What a nanobody meets on a bacterial Bro-N domain

The surface considered here belongs to a Bro-N domain-containing protein from Bacteria, and the sequence shown may be only one domain of it. The binder, a nanobody, covers a patch built from a helix near the start of the target chain, the strands beside it and the loop between them. The patch mixes greasy side chains with several positively charged ones.

Target sequence: MTQQNAIKIFEEKKVRTVWDSETEEWYFSIVDVIAVLTDSDNPRRYWSDLKRKLSKEGSQLYAKIVQLKMPSGDGKYYKTDVATTEQLFRLIQSFLSL
Starting nanobody sequence: QVQLVESGGGLVQTGDSLRLSCAASGRTSSIDAMGWFRQAPGKERELVAAIDWSDGSTYYADFAKGRFTISRDNAKNMLYLRMSSLKPEDTAVYYCAAQSSFFDGGYLISKTYWGQGTQVTVSS

The predicted pose of the binder on its target:
Amino acid sequence: MTQQNAIKIFEEKKVRTVWDSETEEWYFSIVDVIAVLTDSDNPRRYWSDLKRKLSKEGSQLYAKIVQLKMPSGDGKYYKTDVATTEQLFRLIQSFLSL
Amino acid sequence: QVQLVESGGGLVQTGDSLRLSCAASGRTSSIDAMGWFRQAPGKERELVAAIDWSDGSTYYADFAKGRFTISRDNAKNMLYLRMSSLKPEDTAVYYCAAQSSFFDGGYLISKTYWGQGTQVTVSS
């Protein structure tokens, strides 16, 4: 465990989530996860850049990303890229590899 | 909610050892990590050591390596910090911290709980 990662454990965090009873899985906002896991000042841009890279590489991970409506800061619901824990694990490996 | 109570602080001499304890109560099953922070007068609170509650992996700040040992007793919900070879610069209030996660209102919330602190004073 690195010093920076250890300090981040104790930062308060909030990640949008939804339970899908059809697939019986928890889905998490990818942008919210990126905000927690990286020091990026702009998690949406970070995710947009990563999506473009994955798309150019023909990644099967990109092809499986789904959207669900989730609340944003203004209280309105918008289509939001979401991932299961398994998909997040694979995405996180892509973050660290870059 | 998680409540944390530290104990074991006091006045000691340079070179002495001291063991700090932290008792956790409340919703302890949701704890993801625990750690020790310290704050000396006029300084910012700094991480001393941490332990991941799931796999037991540990972290130590550079000043603590080789001198301090973080440990836990899951059955008793206790966190410990054994400090050896204490120096005057280790003088601080030591705080126990716990990171706990829960679902609330369509969010996964991770929140940090703090103890009241225990004073450690190391005289020369």

Residues are numbered sequentially along each chain. All structures here are computed models, and the binding outcomes are likewise computational estimates, drawn from predicted interfaces; nothing has been measured.

In the starting model, the nanobody's third loop (CDR3) did most of the work. Backbone hydrogen bonds joined its Gly106, Leu108 and Ser110 to target Thr17, Val15 and Lys13. Its Gln99 and Thr112 side chains hydrogen-bonded to the target's backbone near Phe10. Framework residues Phe37 and Leu47, with Tyr59 of CDR2, covered the helix. Each trial below was compared with the baseline, the best design so far.

Trial 1 tested Leu108Gly. Annotation: probably a much worse binder. In the baseline, Leu108 in CDR3 lay against target Phe28 while its backbone bonded to Val15. The variant gave no reliable predicted placement, so its new contacts are unknown. Glycine has no side chain to offer Phe28, which may be why it fell behind.

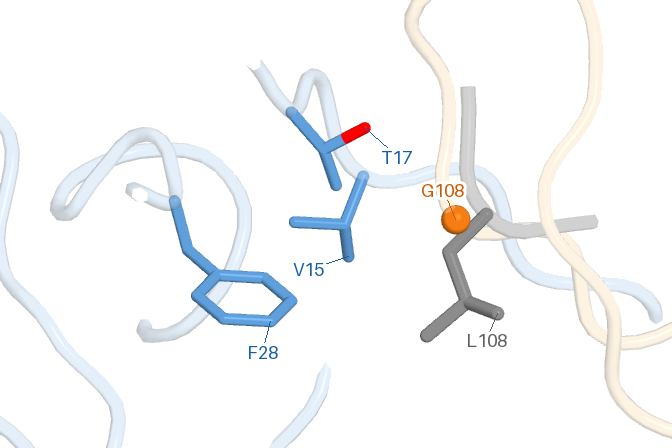
Leu108Gly, with the old side chain gray, the new one orange, and target residues Val15, Thr17 and Phe28 blue. Here and below, any dashes link polar atoms that lie close in one sampled model; the text counts only contacts that most of the models share.

Trial 2 combined Gln99Ala/Tyr107Trp/Ile109Val, all in CDR3. The complex with this variant was predicted to bind far less tightly than the baseline. Gln99 had hydrogen-bonded to the backbone of target Ile9 and Glu11, Tyr107 had covered Lys14, Val15 and Arg16, and Ile109 had only grazed Lys13 and Lys14. Alanine cannot make the glutamine's hydrogen bonds, but with no trustworthy model of the variant, the loss cannot be assigned to one substitution.

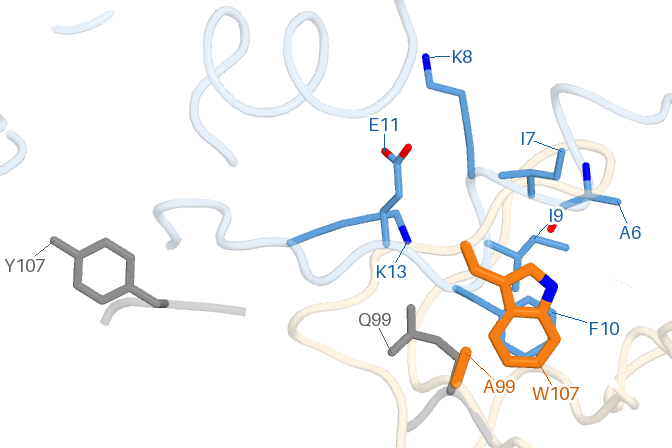
Gln99Ala and Tyr107Trp laid onto the earlier design's pose, near target residues including Ile9, Phe10, Glu11 and Lys13.

Trial 3 combined Ser57Phe/Leu108Val/Lys111Tyr. Predicted binding trailed that of the baseline by a wide margin. Ser57 in CDR2 and Lys111 in CDR3 had made only marginal contact, with target Met1 and Glu12 respectively; Leu108 was the more engaged residue, against Phe28. Valine is smaller than leucine and may fill that spot less well, but the model could not place this variant dependably, and the three changes were not separated.

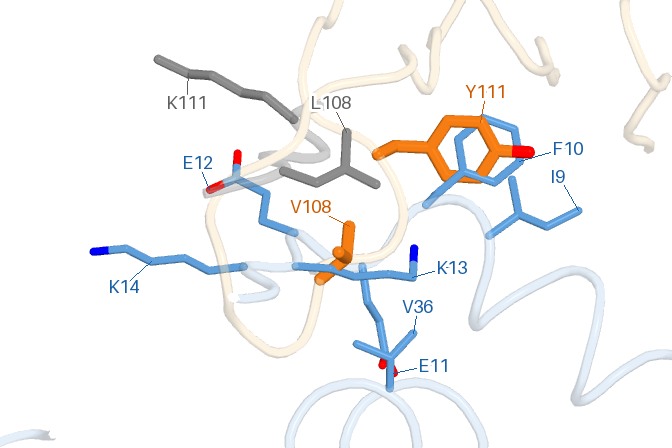
Leu108Val and Lys111Tyr laid onto the earlier design's pose, near target residues including Glu12, Lys13 and Lys14.

Trial 4 combined Ala97Thr/Tyr107Glu/Thr112Val, again all in CDR3. The substitutions were expected to render the binder much less potent than the baseline. Ala97 had touched target Phe10, and Thr112 had both touched it and hydrogen-bonded to its backbone. Valine's side chain cannot make that bond, a possible contributor. Glutamate at 107 might have been expected to suit Lys14 and Arg16, yet no dependable complex emerged to show whether it reached them.

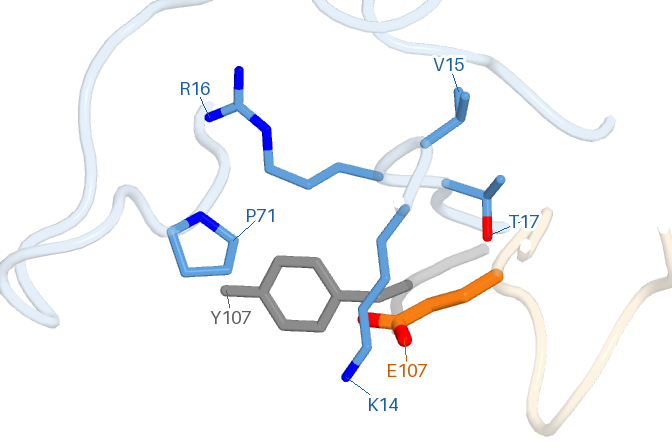
Tyr107Glu, with target residues Lys14, Val15, Arg16, Thr17 and Pro71.

Trial 5 combined Phe103His/Gly106Asp/Leu108Tyr. Annotation: probably a better binder. These three CDR3 substitutions became part of the baseline. Residue 103 kept its contact with target Trp26 but exchanged Thr17 for Phe28. Asp106 kept the backbone bond to Thr17 and added contact with Pro71 and a hydrogen bond to Tyr77. Tyr108 kept the backbone bond to Val15 and covered Thr17 as well as Phe28. The added contacts plausibly account for the gain, although their shares are unknown.

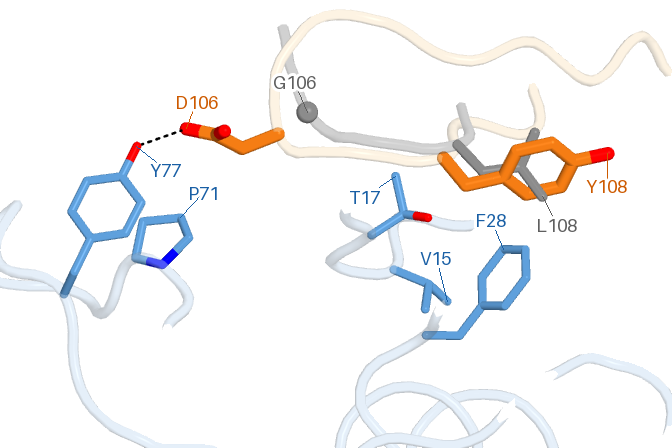
Gly106Asp and Leu108Tyr, with target residues Val15, Thr17, Phe28, Pro71 and Tyr77.

Trial 6 combined Tyr107Asn/Tyr108Leu. The complex was predicted to bind far less tightly than the new baseline. Asn107 still touched target Lys14 but lost Arg16; Leu108 kept its backbone bond to Val15 but lost Thr17 and Phe28. Neighbouring Asp106 also lost Pro71 and Tyr77, while Ile109 gained Lys14. Two smaller side chains in place of aromatic ones probably left this part of the surface less well covered.

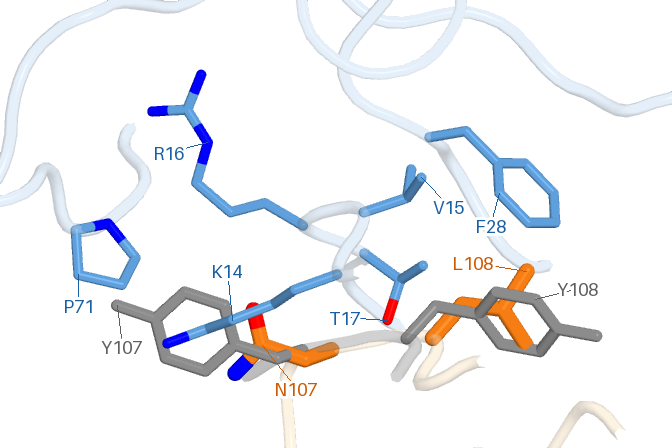
Tyr107Asn and Tyr108Leu, with target residues Lys14, Val15, Arg16, Thr17, Phe28 and Pro71.

Trial 7 combined Gln99Glu/Asp106Gly/Ser110Tyr. Predicted binding fell far short of the baseline's. Glu99 formed a salt bridge with target Lys13 but gave up the hydrogen bonds to Ile9 and Glu11. Gly106 lost Pro71 and Tyr77, and Tyr110 touched only Lys13, as serine had. The new salt bridge apparently did not repay the losses.

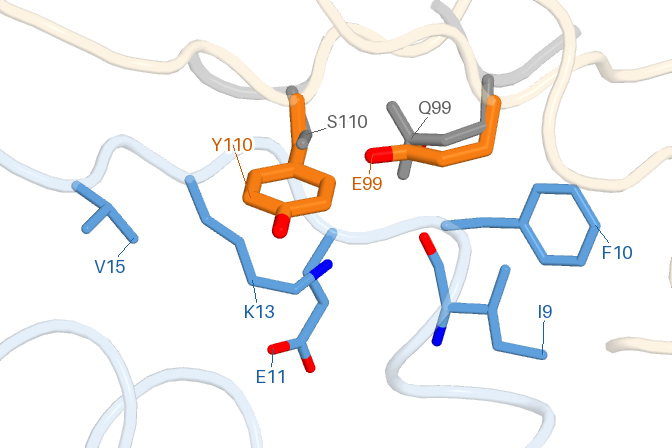
Gln99Glu and Ser110Tyr, with target residues Ile9, Phe10, Glu11, Lys13 and Val15.

Trial 8 combined Gln99Ala/His103Phe/Asp106Gly. Together they were expected to make the binder much less potent than the baseline. Two of them restored starting residues. His103 had covered target Trp26 and Phe28, and Asp106 had hydrogen-bonded to Tyr77. Glycine cannot supply that side-chain bond, which may have mattered, but the variant's own contacts could not be modelled with confidence.

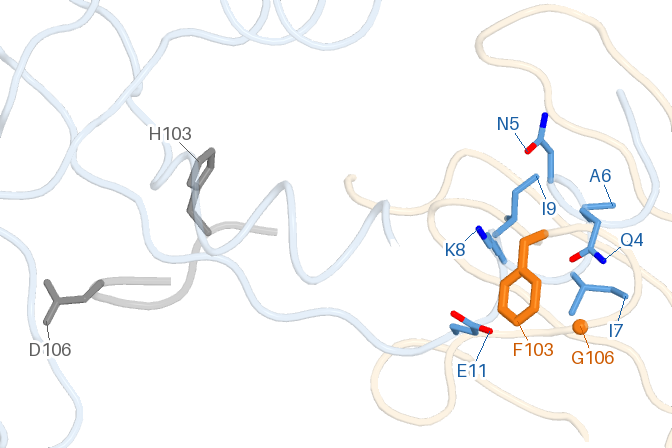
His103Phe and Asp106Gly laid onto the earlier design's pose, with target residues including Gln4, Ile7, Ile9 and Glu11.

Trial 9 combined Tyr59Gln/Ala97Gln/Ser110Gln. Annotation: probably a much worse binder. Tyr59 in CDR2 had spread over target Met1, Thr2, Gln3 and Ala6, Ala97 had met Phe10, and Ser110 had met Lys13. A long polar glutamine beside greasy Phe10 is a plausible liability, but the prediction settled on no clear arrangement, and the three changes remain entangled.

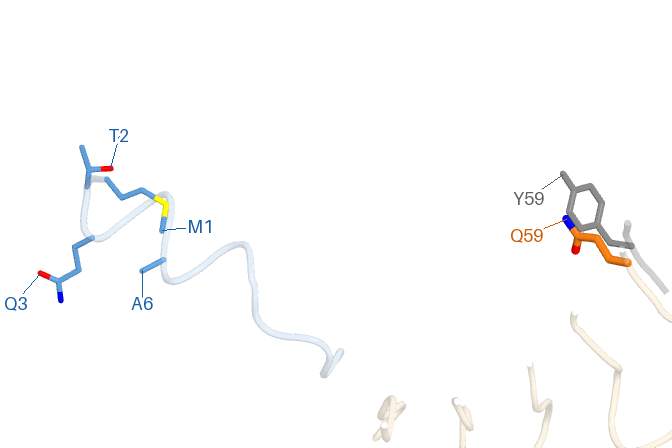
Tyr59Gln, with target residues Met1, Thr2, Gln3 and Ala6.

Trial 10 combined Ala97Leu/Asp106Ser. The complex was predicted to bind much less tightly than the baseline. Leu97 touched target Ile7 instead of Phe10, and the framework contacts shifted: Phe37 moved from Phe10 to Ile9, and Leu47 lost Ala6 and Ile7. Ala33 and Ala50 gained Ile7. Ser106 kept its backbone bond to Thr17 but lost Pro71 and Tyr77. The bulkier leucine may have disturbed the fit around the helix.

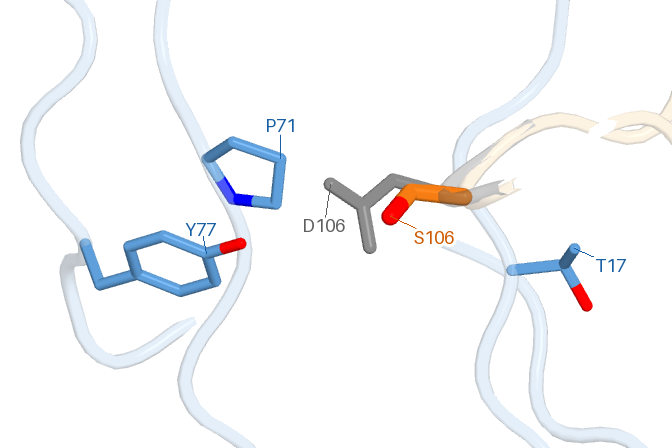
Asp106Ser, with target residues Thr17, Pro71 and Tyr77.

Trial 11 combined Ser57Lys/Lys111Glu. Predicted binding trailed the baseline's by a large margin. Both positions had been peripheral, near target Met1 and Glu12. Glu111 would bring a negative charge towards Glu12, a possible source of repulsion, though the modelled complex was too uncertain to check.

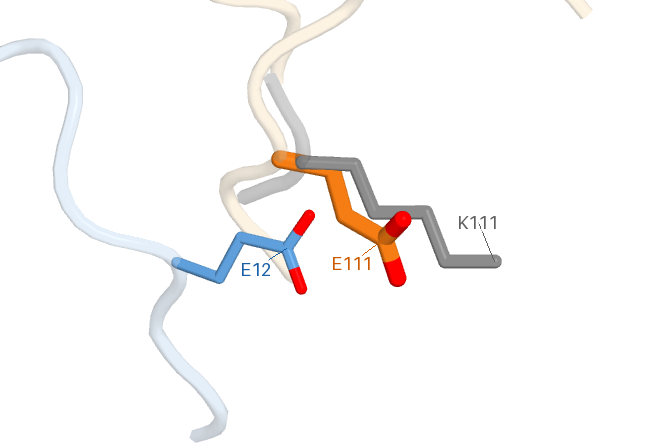
Lys111Glu laid onto the earlier design's pose, with target residue Glu12.

Trial 12 tested Ser110Trp alone. It was expected to render the binder more potent than the baseline, and it was carried forward. Position 110, in CDR3, kept its backbone bond to target Lys13, while the side chain now covered Lys14 and Val15 as well as Lys13. The broad aromatic surface of tryptophan probably explains the gain.

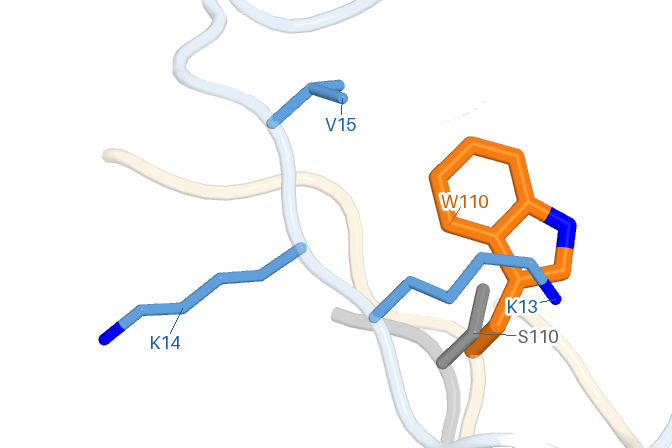
Ser110Trp, with target residues Lys13, Lys14 and Val15.

Trial 13 tested Thr112Lys alone. Annotation: probably a much worse binder. Lys112 still touched target Phe10, kept the backbone bond to Glu12 and gained side-chain contact there, but the threonine's hydrogen bond to the backbone of Phe10 was gone. That loss is the likeliest reason, even with opposite charges near each other at Glu12.

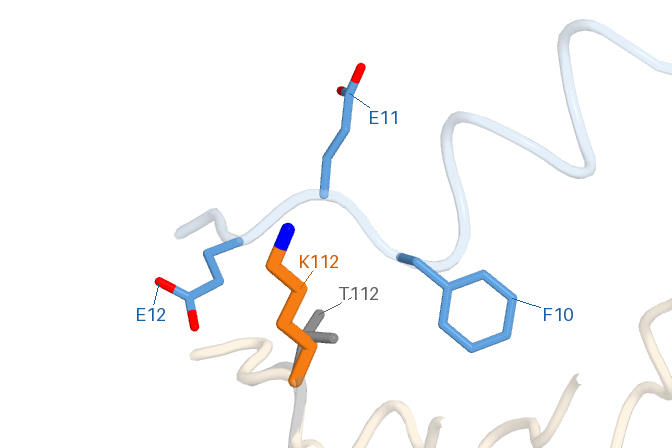
Thr112Lys, with target residues Phe10, Glu11 and Glu12.

Trial 14 tested Tyr108Gln alone. The complex was predicted to bind less tightly than the baseline. Glutamine kept every listed contact: the backbone bond to target Val15 and the cover over Thr17 and Phe28. The contacts therefore do not explain the result; perhaps a polar amide suits Phe28 less well than an aromatic ring.

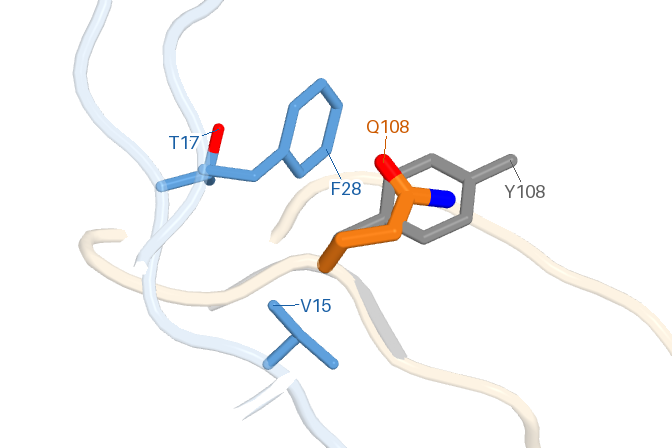
Tyr108Gln, with target residues Val15, Thr17 and Phe28.

Trial 15 combined Tyr59Phe/His103Arg/Tyr108Arg. Predicted binding trailed that of the baseline. Phe59 kept all of the tyrosine's contacts. Arg103 held target Trp26 but exchanged Phe28 for Thr17, while Arg108 kept Val15 and Phe28 but lost Thr17. Two added positive charges may sit poorly on a surface already carrying Lys13, Lys14 and Arg16.

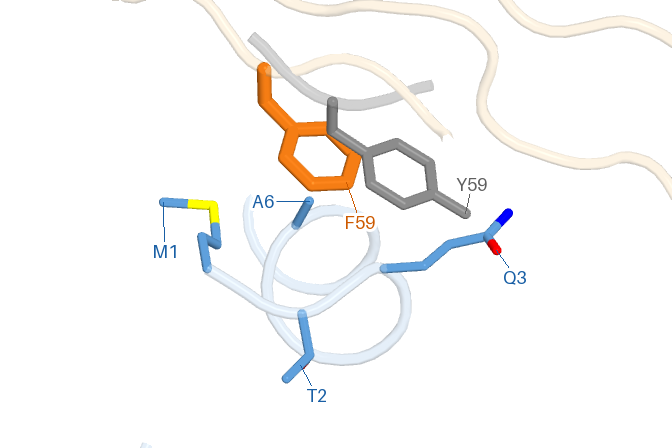
Tyr59Phe, with target residues Met1, Thr2, Gln3 and Ala6.

Trial 16 combined Tyr59Ala/Gln99Ala. The pair was expected to render the binder more potent than the baseline, and both substitutions were kept. Yet Ala59 touched only target Met1, having lost Thr2, Gln3 and Ala6, and Leu47 lost Ala6. Ala99 lost the hydrogen bonds to Ile9 and Glu11 but rested against Ile9 and Phe10. Fewer contacts do not explain a gain, and neither change was tested alone.

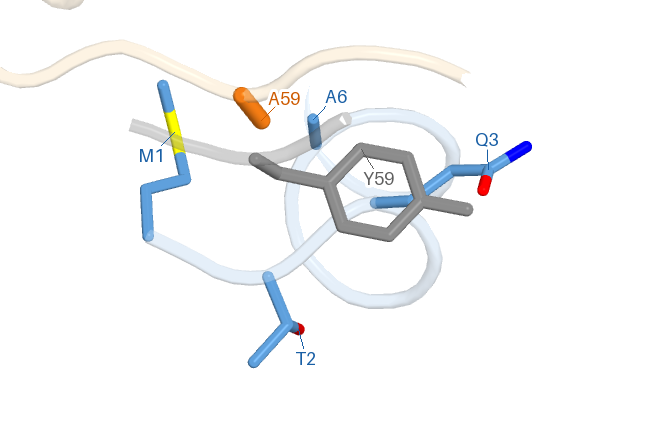
Tyr59Ala, with target residues Met1, Thr2, Gln3 and Ala6.

Trial 17 combined Asp52Leu/Tyr107Glu. Annotation: probably a much worse binder. Asp52 in CDR2 had only brushed target Met1, whereas Tyr107 had covered Lys14 and Arg16. Glutamate gives up the tyrosine's aromatic surface, a possible cost, but no convincing placement was predicted and the pair was not separated.

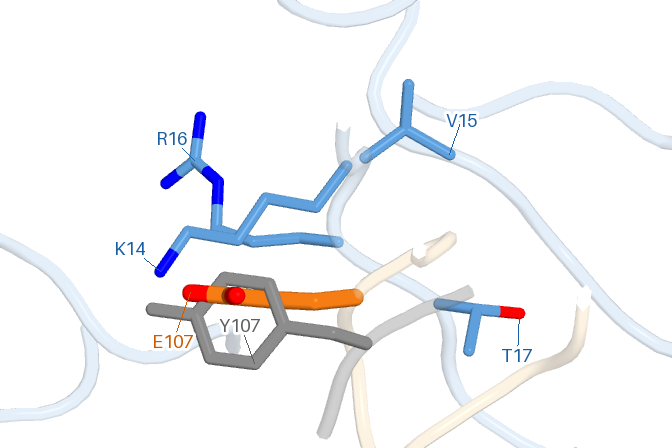
Tyr107Glu laid onto the earlier design's pose, with target residues Lys14, Val15, Arg16 and Thr17.

Trial 18 combined Met34Ser/Tyr107Ile. The complex was predicted to bind far less tightly than the baseline. Position 34, in CDR1, made only slight contact with target Phe10 before and after. Ile107 kept Lys14 but lost Arg16; nearby, Asp106 lost Pro71 and Tyr77, and Trp110 lost Lys14. Losing the aromatic side chain at 107 may have unsettled its neighbours.

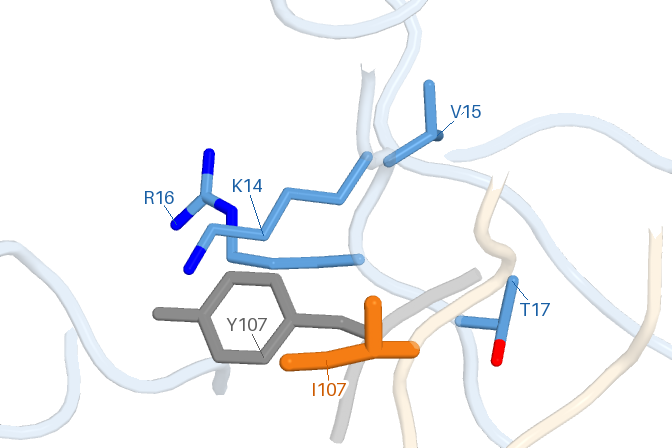
Tyr107Ile, with target residues Lys14, Val15, Arg16 and Thr17.

The overall best was therefore the design from trial 16, carrying Tyr59Ala, Gln99Ala, Phe103His, Gly106Asp, Leu108Tyr and Ser110Trp. It was predicted to bind far better than the starting nanobody.

Final nanobody sequence: QVQLVESGGGLVQTGDSLRLSCAASGRTSSIDAMGWFRQAPGKERELVAAIDWSDGSTAYADFAKGRFTISRDNAKNMLYLRMSSLKPEDTAVYYCAAASSFHDGDYYIWKTYWGQGTQVTVSS

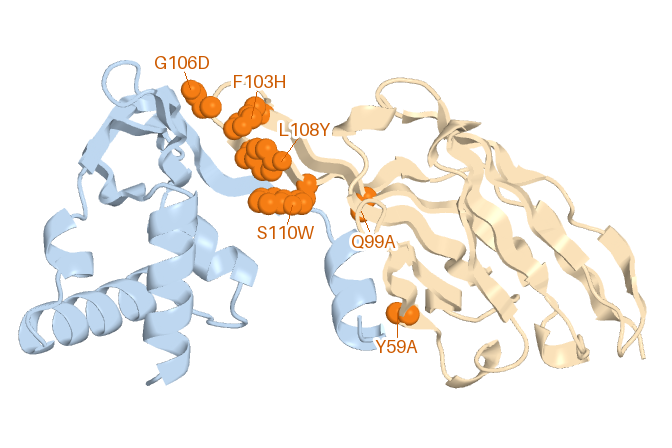
The whole final complex, with the target pale blue, the binder pale orange and the side chains that differ from the start as orange spheres.

For this target, the predictions favor a CDR3 that keeps its backbone bonds to Lys13, Val15 and Thr17 and adds broad side chains around them. Tryptophan at 110 has the clearest support, having been tested alone. At 108 they favor an aromatic tyrosine: glycine failed alone in the starting design, and glutamine lost ground alone later. Tyrosine at 107 also looks worth keeping, since every trial that replaced it fared far worse, though always alongside other changes. Aspartate at 106, reaching Pro71 and Tyr77, and histidine at 103, beside Trp26, arrived together, so their separate value is unproven. Near Phe10, the predictions favor small alanine at 97 and threonine at 112, whose side chain bonds to the target's backbone; lysine there was costly by itself. Alanines at 59 and 99 are favored only as a pair in the later design, because Gln99Ala also appeared in two poor combinations. What to avoid, with due doubt where changes were combined, is trimming the aromatic cover over Lys14, Arg16 and Phe28, adding positive charge at 103 and 108, or trading the threonine's hydrogen bond at 112 for a charge.